# Fitting a helical minibinder to a ParB/Sulfiredoxin domain protein

The target was a ParB/Sulfiredoxin domain-containing protein from Alphaproteobacteria: MTITQQKWPIVLIDPHRLRRHEEHDAAHACALHDAILAAGVWTTPIIVEWEDLIVMDGHHRLSVACAAGLSQVPCLMADYQSVRVESRRAEFVVTPNDIRQRARTGLLYPPKTTRHHIPSEWNSCCAVELAALRKITAPNCAWAHSLLPNPEDRCAV

The starting binder was a 72-residue design with three helices: MEARIREAIRQYRAGEINLKEFKRYRVMFARFFHDGDASPEERAEMRPPLREIYRLVMRGMRAEMRRARRRQ

Predicted starting complex, target first:
């Protein structure tokens, strides 16, 4: 299994900046919490719509990050031109615009309402120690190079 | 900032910067968009070219993945 992730730009984001669009299953989040803590390493980034910071995939991982008191969580930024979404429930209309409205208003979909078609190569595409995710200021791993520490770095404008 | 984003896109399409450099630009512009002192008007101007950067980066990454598989 290859977890070398220089290909996909992983960004560390304060989990409280991410917006939910769907309720999560508390029992599943609890089990996931125990598994992540036991592993000590975060391997699957939360997939986030880049423009409004809306969680596409990873609501349970977001709940884990918040419950564990992490100051940062690994995210992979995507968009709805690249990620298709559909409804799992006939009674709900699920489009990117509906998701944005749910995230804005806080009127979340019930659990297991949306299905985002996430490329399989995004699963387990990072390896970040949980200790590094409790620090507020410094990126400490190879993927942190996707975060520019200086806005003028290599910019020829 | 909008002009800087459009120039980075031009350089990437012209082959003057590679995908690795272009991804660094995307991170910088996205941080300014989200965390910088941009006015609402400046953010609105940045959105269309920044959307184009995200599209181009995704295309480039998928193409690199296809080439890597072919070499395997």
């Amino acid at each position: 299994m290859t977890i070398t992730q220089q290909k996909w730009p992983i960004v560390l984001i304060d989990p409280h900046r991410l917006r939910r669009h769907e309720e999560h299953d508390a029992a599943h989040a609890c089990a996931l919490h125990d598994a992540i803590l036991a592993a000590g390493v975060w391997t699957t980034p939360i997939i986030v719509e880049w423009e409004d910071l809306i969680v596409m995939d990873g609501h349970h991982r977001l709940s884990v990050a918040c419950a564990a008191g992490l100051s940062q969580v690994p995210c992979l930024m995507a968009d709805y031109q690249s990620v298709r979404v559909e409804s799992r429930r006939a009674e709900f209309v699920v489009t990117p615009n509906d998701i944005r409205q749910r995230a804005r208003t806080g009127l979340l979909y019930p659990p297991k309402t949306t299905r985002h078609h996430i490329p399989s190569e995004w699963n387990s595409c990072c390896a970040v120690e949980l200790a590094a995710l409790r620090k507020i200021t410094a990126p400490n791993c190879a993927w942190a190079h996707s975060l520019l520490p200086n806005p003028e770095d290599r910019c020829a404008v | 900032m909008e002009a800087r984003i459009r120039e980075a896109i031009r350089q990437y399409r012209a082959g003057e910067i590679n995908l690795k450099e272009f991804k660094r630009y995307r991170v910088m512009f996205a941080r300014f968009f989200h965390d910088g002192d941009a006015s609402p008007e400046e953010r609105a101007e940045m959105r269309p070219p920044l959307r184009e950067i995200y599209r181009l980066v995704m295309r480039g990454m998928r193409a690199e993945m296809r080439r890597a598989r072919r070499r395997q």

All structures and outcomes here were predicted by computer, and none was tested in the laboratory.

The site centered on the target's W50, surrounded by binder residues F33, L50, R51 and Y54. Binder R47 and R51 formed salt bridges with target E51, while methionines farther along helix 3 covered the target's K7–P9 loop. Each candidate carried one or two replacements in the binder and was compared with its parent, the best design up to that point.

## Around target W50 and the edges of the site

The first candidate carried H34F in helix 2, where the histidine hydrogen-bonded to the backbone of target W50 and rested against target L53. It underperformed in silico. No reliable bound arrangement emerged, but phenylalanine cannot make that hydrogen bond, which may account for the loss.

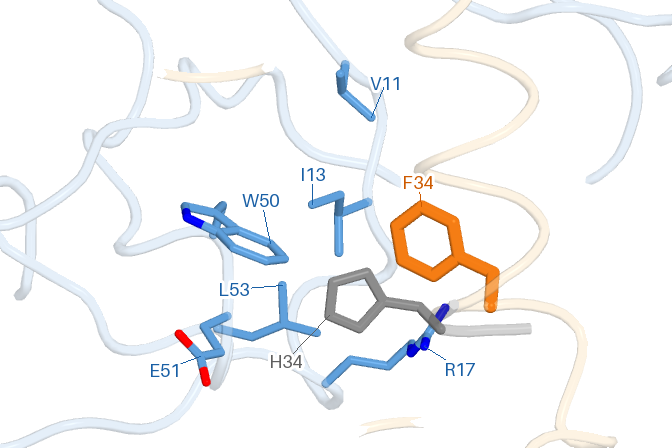
H34F overlaid on the parent's pose near target W50 and L53, with the old side chain gray, the new one orange and target residues blue. Here and below, any dashes link polar atoms that lie close in one sampled model; some don't hold up in repeat predictions, and the text doesn't count them.

M28L changed a helix 2 methionine that only grazed target L148. Predicted affinity was lower. The binder could not be placed with confidence, and so faint an original contact offered little explanation.

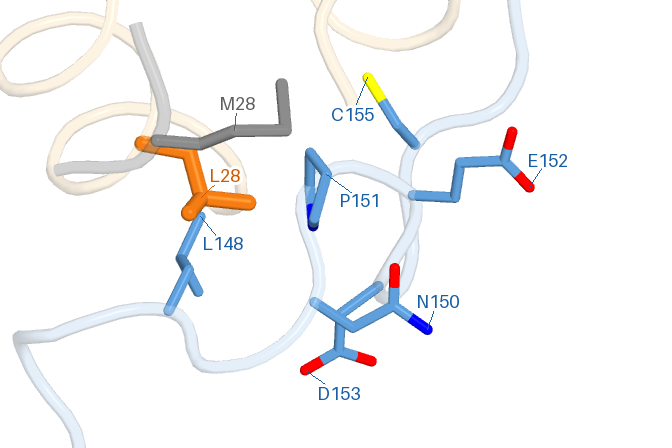
M28L superimposed on the parent's pose, beside target L148 and N150.

In helix 1, R4Y replaced an arginine that brushed target C155 and V157. This candidate was predicted to bind more weakly. Its position on the target was uncertain, leaving the cause open.

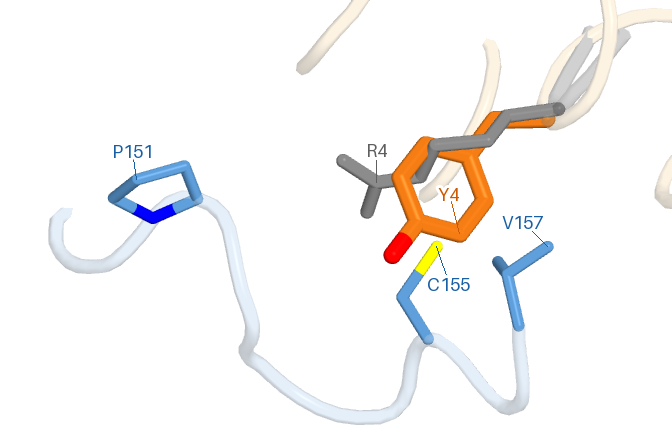
R4Y in the parent's pose, near target P151, C155 and V157.

R51V and R62N came together in helix 3. R51 lay against target W50 and paired with target E51, whereas R62 hardly reached target S82. Predicted binding was reduced, with no dependable pose. Short, branched valine may have been unable to cover the tryptophan, though its effect could not be separated from that of R62N.

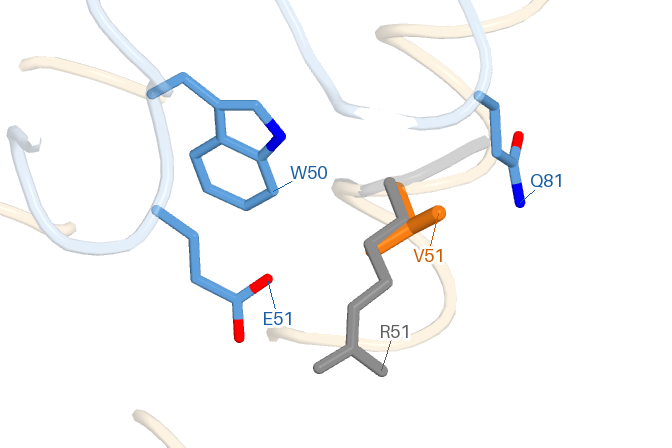
R51V overlaid on the parent's pose, with target W50, E51 and Q81.

Y54R and M61Q altered two other helix 3 residues: Y54 sat against target W50 and M77, and M61 against target K7, W8 and P9. The pair was inferior by the score and gave no trustworthy complex. Putting more polar side chains onto two largely hydrophobic patches was a plausible cause.

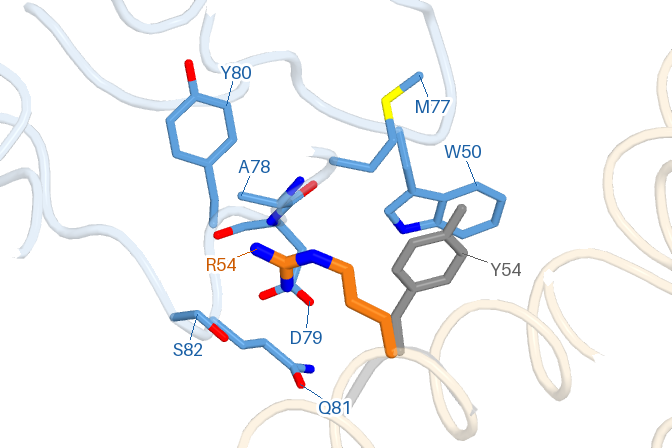
Y54R in the parent's pose, beside target W50, M77 and D79.

The next candidate combined R24H, at a position without lasting target contact, with H34I, at the histidine bonded to the target's W50 backbone. It underperformed in silico, and its placement was unresolved. Like phenylalanine, isoleucine has no hydrogen-bonding side chain, although R24H may also have contributed.

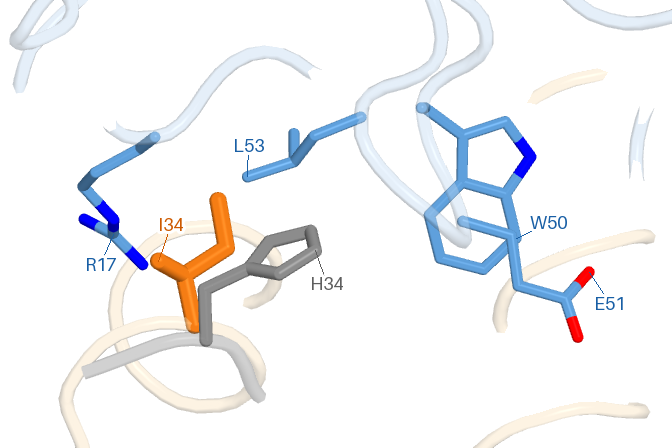
H34I superimposed on the parent's pose, near target R17, W50 and L53.

D35S replaced a loop aspartate that formed a salt bridge with target R17, and Y54F took the hydroxyl off the ring lying against target W50 and M77. This candidate was predicted to bind more tightly and became the parent. The binder shifted: F54 kept both partners, S35 grazed target N140, and binder M61 lost its packing against target K7. A less polar ring may have suited the patch, or serine may have let the loop settle differently.

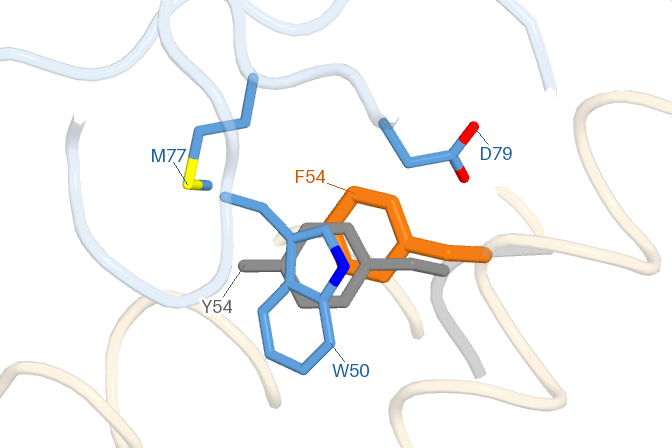
Y54F beside target W50, M77 and D79.

V27L changed a valine in light contact with target P9 and V11, while R51F changed the arginine spanning target W50 and E51. Predicted affinity was lower than the new parent's. No pose was reliable, so poor accommodation of the larger leucine or the rigid ring remained a guess.

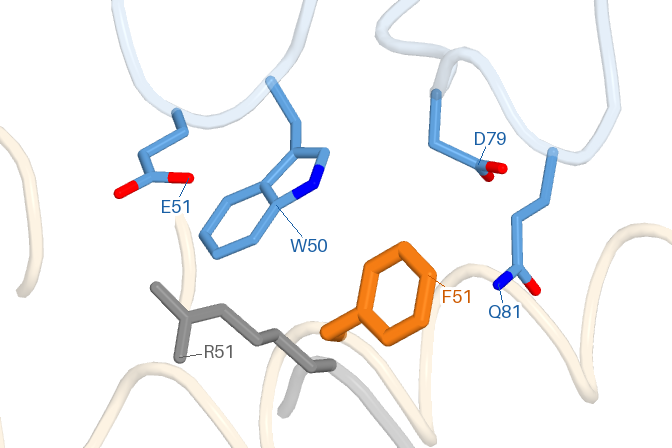
R51F with target W50, E51, D79 and Q81.

D37N, at a loop residue that skimmed target N140, was paired with F54R, at the ring covering target W50 and M77. Predicted binding was sharply reduced, and the binder found no clear placement. Both candidates with arginine at position 54 had now lost ground, suggesting that this patch disfavored a charge, though neither tested it alone.

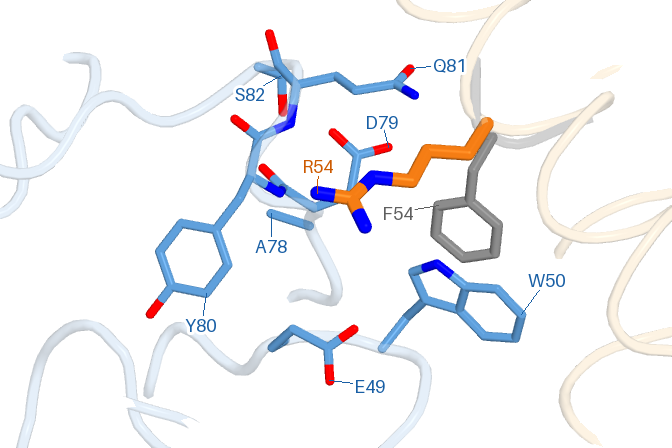
F54R overlaid on the parent's pose, near target W50, A78 and D79.

## The middle of helix 2 and the neighboring helices

R24H appeared again, this time with R31F. R24 had no regular partner on the target, while R31 leaned on target W143. The candidate was inferior by the score. Without a dependable structure, neither replacement could be singled out.

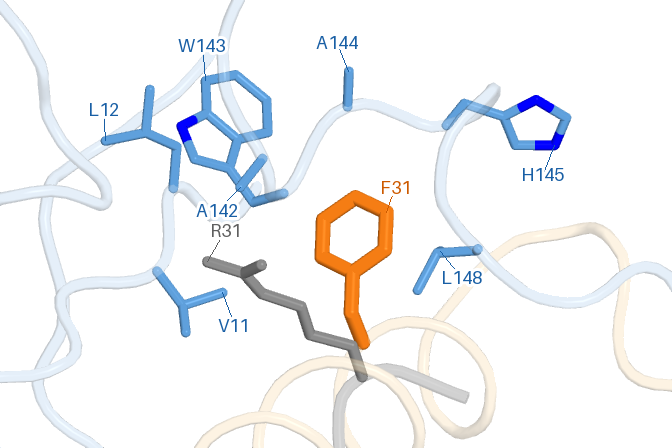
R31F among target V11, L12, W143 and A144.

A30M lengthened an alanine that sat against target M77, and F32Y added a hydroxyl to a ring with no persistent target contact. The candidate outperformed its parent in silico by a wide margin, and both replacements were carried forward. In a shifted pose, M30 reached target W50 as well as M77, and binder R4 gained packing against target L148. Y32 still had no steady partner. Flexible, nonpolar methionine filling space beside the tryptophan was the likelier explanation, but it was not tested separately.

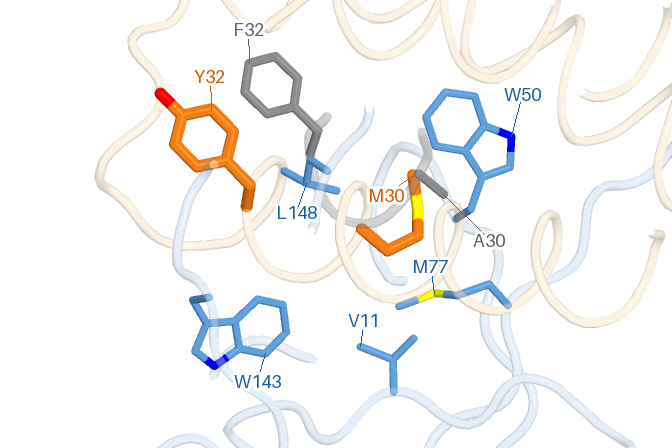
A30M and F32Y with target V11, W50, M77 and W143.

A8Q changed a helix 1 alanine just within reach of target P149, and L50S changed a helix 3 leucine resting on target W50. Predicted affinity was far lower, and no convincing pose remained. Small, polar serine probably left part of the tryptophan uncovered, though A8Q could have shared the blame.

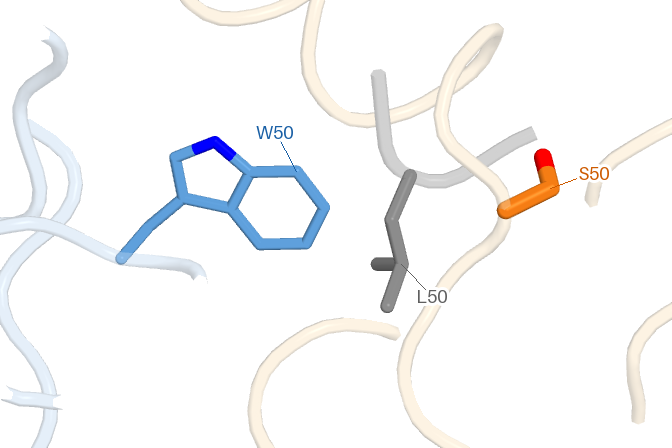
The binder's L50S next to the target's W50.

R24S, at the arginine lacking a stable target contact, came with M30R, at the methionine bridging target W50 and M77. This candidate was predicted to bind much more weakly. Its geometry was uncertain, but arginine would have brought a charge into a hydrophobic spot, suggesting that length alone was not enough at position 30.

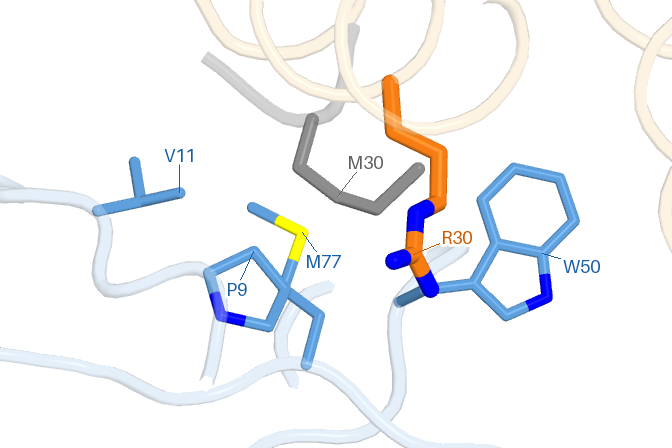
M30R among target P9, V11, W50 and M77.

R51T, on its own, replaced the arginine that lay along target W50 and formed a salt bridge with target E51. It underperformed in silico. Threonine only brushed target W50, D79 and Q81. As the binder moved, its R47 gained packing against target E51 and its V27 lost packing against target P9. Like valine, threonine branches close to the backbone and was probably too short to cover the tryptophan.

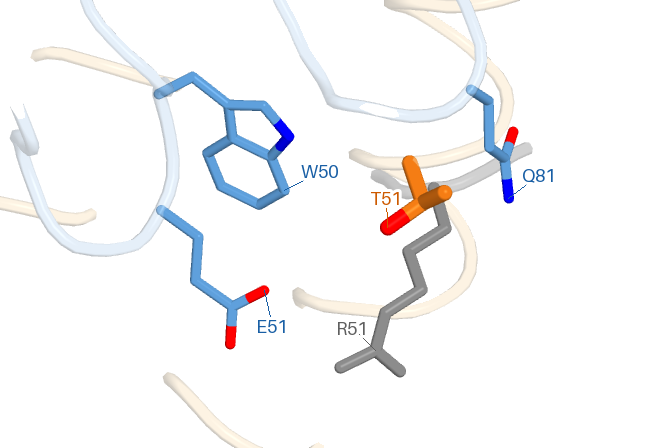
R51T near target W50, E51 and Q81.

## From target P9 across to W50

R26Y replaced a helix 2 arginine that, in this parent, made only glancing contact with target P9 and M77. Predicted binding was greatly improved, and the candidate became the parent. Y26 settled against target P9, a familiar pairing of an aromatic ring with proline. The pose also shifted: binder Y25 met target L147, binder M28 met target A144, and binder R31 hydrogen-bonded to the target's T137 backbone, while binder F33 came off target W50. The gain may have owed as much to this repositioning as to the ring's own contact.

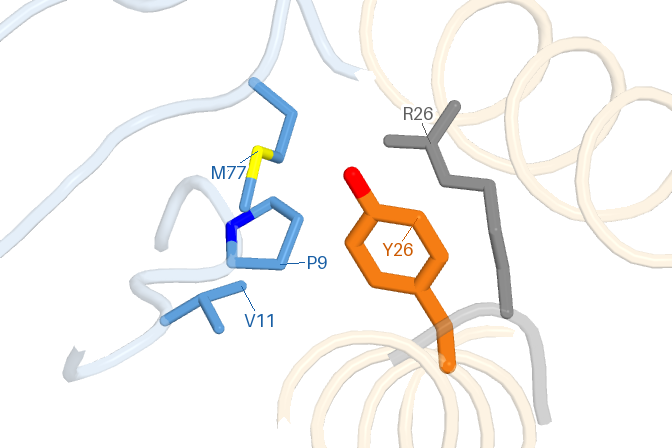
R26Y beside target P9, V11 and M77.

Y26E then exchanged the tyrosine on target P9, together with F33L at a ring that now scarcely reached target E51. Predicted binding was essentially unchanged, and the parent was kept. E26 only grazed target P9, and binder M28, M30 and H34 lost packing against target A144, M77 and E51, respectively. L33, however, made contact with target W50, so a gain there may have offset the losses.

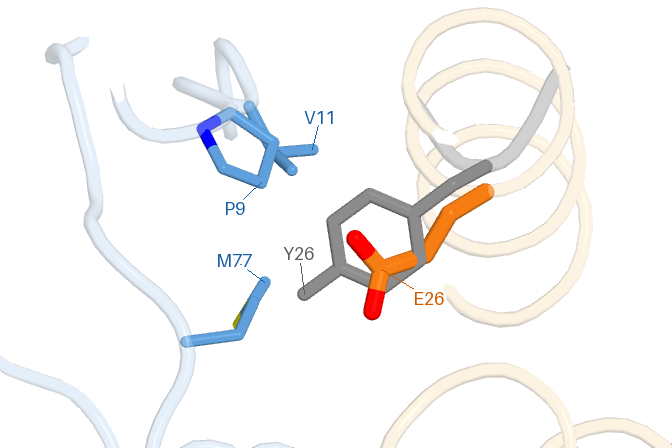
Y26E with target P9, V11 and M77.

R51L revisited the arginine on target W50 and E51, alongside R71Q at a position with no sustained target contact. Predicted affinity stayed about level, and neither replacement was adopted. Leucine gave up the salt bridge but still covered target W50, which binder R47 now touched too. Set beside the threonine result, this suggested that well-fitted nonpolar contact mattered more than charge at position 51.

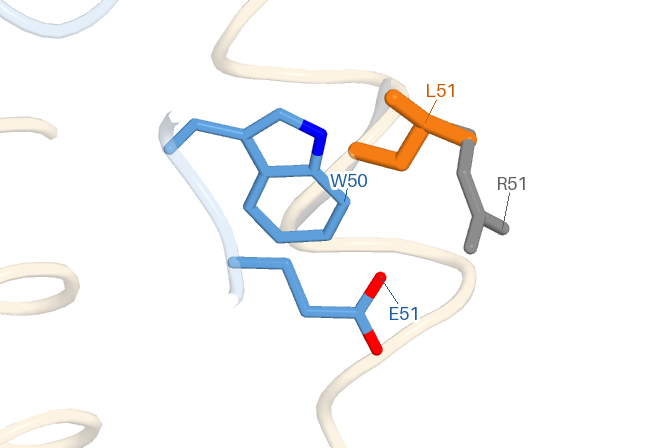
R51L next to target W50 and E51.

Y26I and F54I swapped two rings for isoleucine. Y26 had rested on target P9, and F54 had stretched across target W50, M77, A78 and D79. The candidate was inferior by the score. I26 barely reached the proline, and I54 retained only target W50 and D79. In the shifted pose, binder R4 gained contacts with target H145, L148 and N150, but binder Y25, M28 and R31 each lost one of their partners. The broad rings probably covered these surfaces better, though their separate shares were unknown.

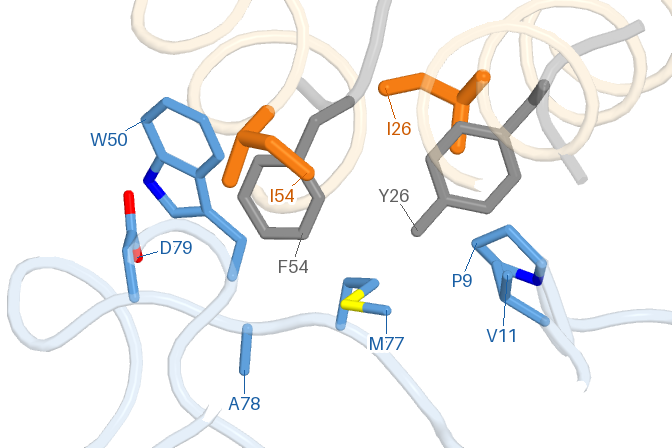
F54I and Y26I with target P9, W50, M77 and D79.

R31W and M61W introduced two tryptophans. R31 had lain against target V11 and hydrogen-bonded to target L12, Q72 and T137, while M61 had covered target Q6 through P9. Predicted binding was reduced. The binder moved, putting W31 against target A138 and P139, and W61 against target W8, L76 and W122. Binder Y26 and M28 gained packing, but binder S35, V57 and M58 lost contacts with target R17, P9 and W8, respectively. The added bulk apparently did not repay the lost hydrogen bonds and disturbed packing.

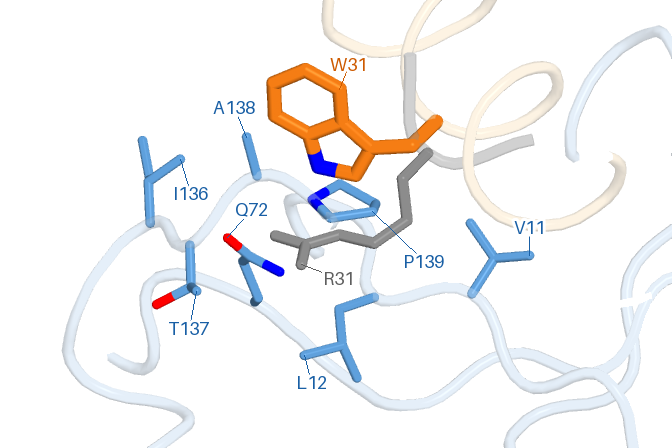
R31W among target V11, Q72, T137, A138 and P139.

## The interface as a whole

The best design was the R26Y candidate, which also carried A30M, F32Y, D35S and Y54F. It had a confidently modelled interface and was predicted to bind far more tightly than the start.

Its sequence was: MEARIREAIRQYRAGEINLKEFKRYYVMFMRYFHSGDASPEERAEMRPPLREIFRLVMRGMRAEMRRARRRQ

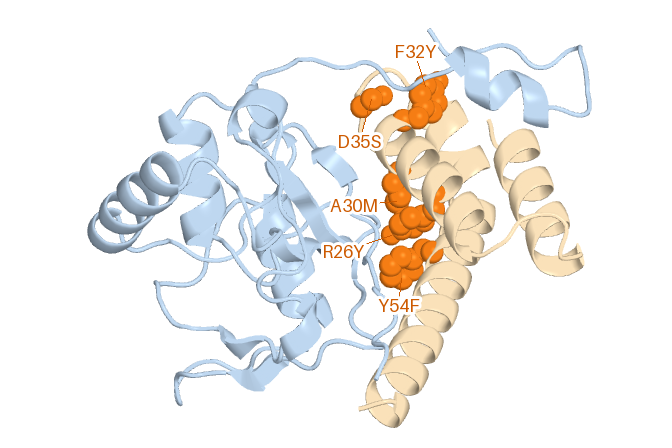
The final complex, with the target pale blue, the binder pale orange and side chains that differ from the start as orange spheres.

The predictions favored a hydrophobic cover over target W50 and M77: methionine at binder position 30, leucine at 50 and phenylalanine at 54. Candidates with arginine at 30 or 54, or serine at 50, fared worse, although all of that evidence came from paired replacements. Binder position 51 accepted arginine or leucine, both able to lie against the tryptophan, whereas candidates with threonine, valine or phenylalanine there underperformed.

Along the target's Q6–P9 loop, the predictions favored tyrosine at binder position 26, the only gain traced to a single replacement, though glutamate was tolerated alongside F33L. Flexible methionines at binder positions 58, 61 and 65 covered target W8, and neither candidate that replaced M61 matched its parent.

Around these patches, the predictions favored keeping side chains that could hydrogen-bond to the target's backbone: binder H34 for target W50, and binder R31 for target L12 and T137. The changes they disfavored were large hydrophobic groups at those polar positions and charged or small polar groups in the middle of the hydrophobic cover.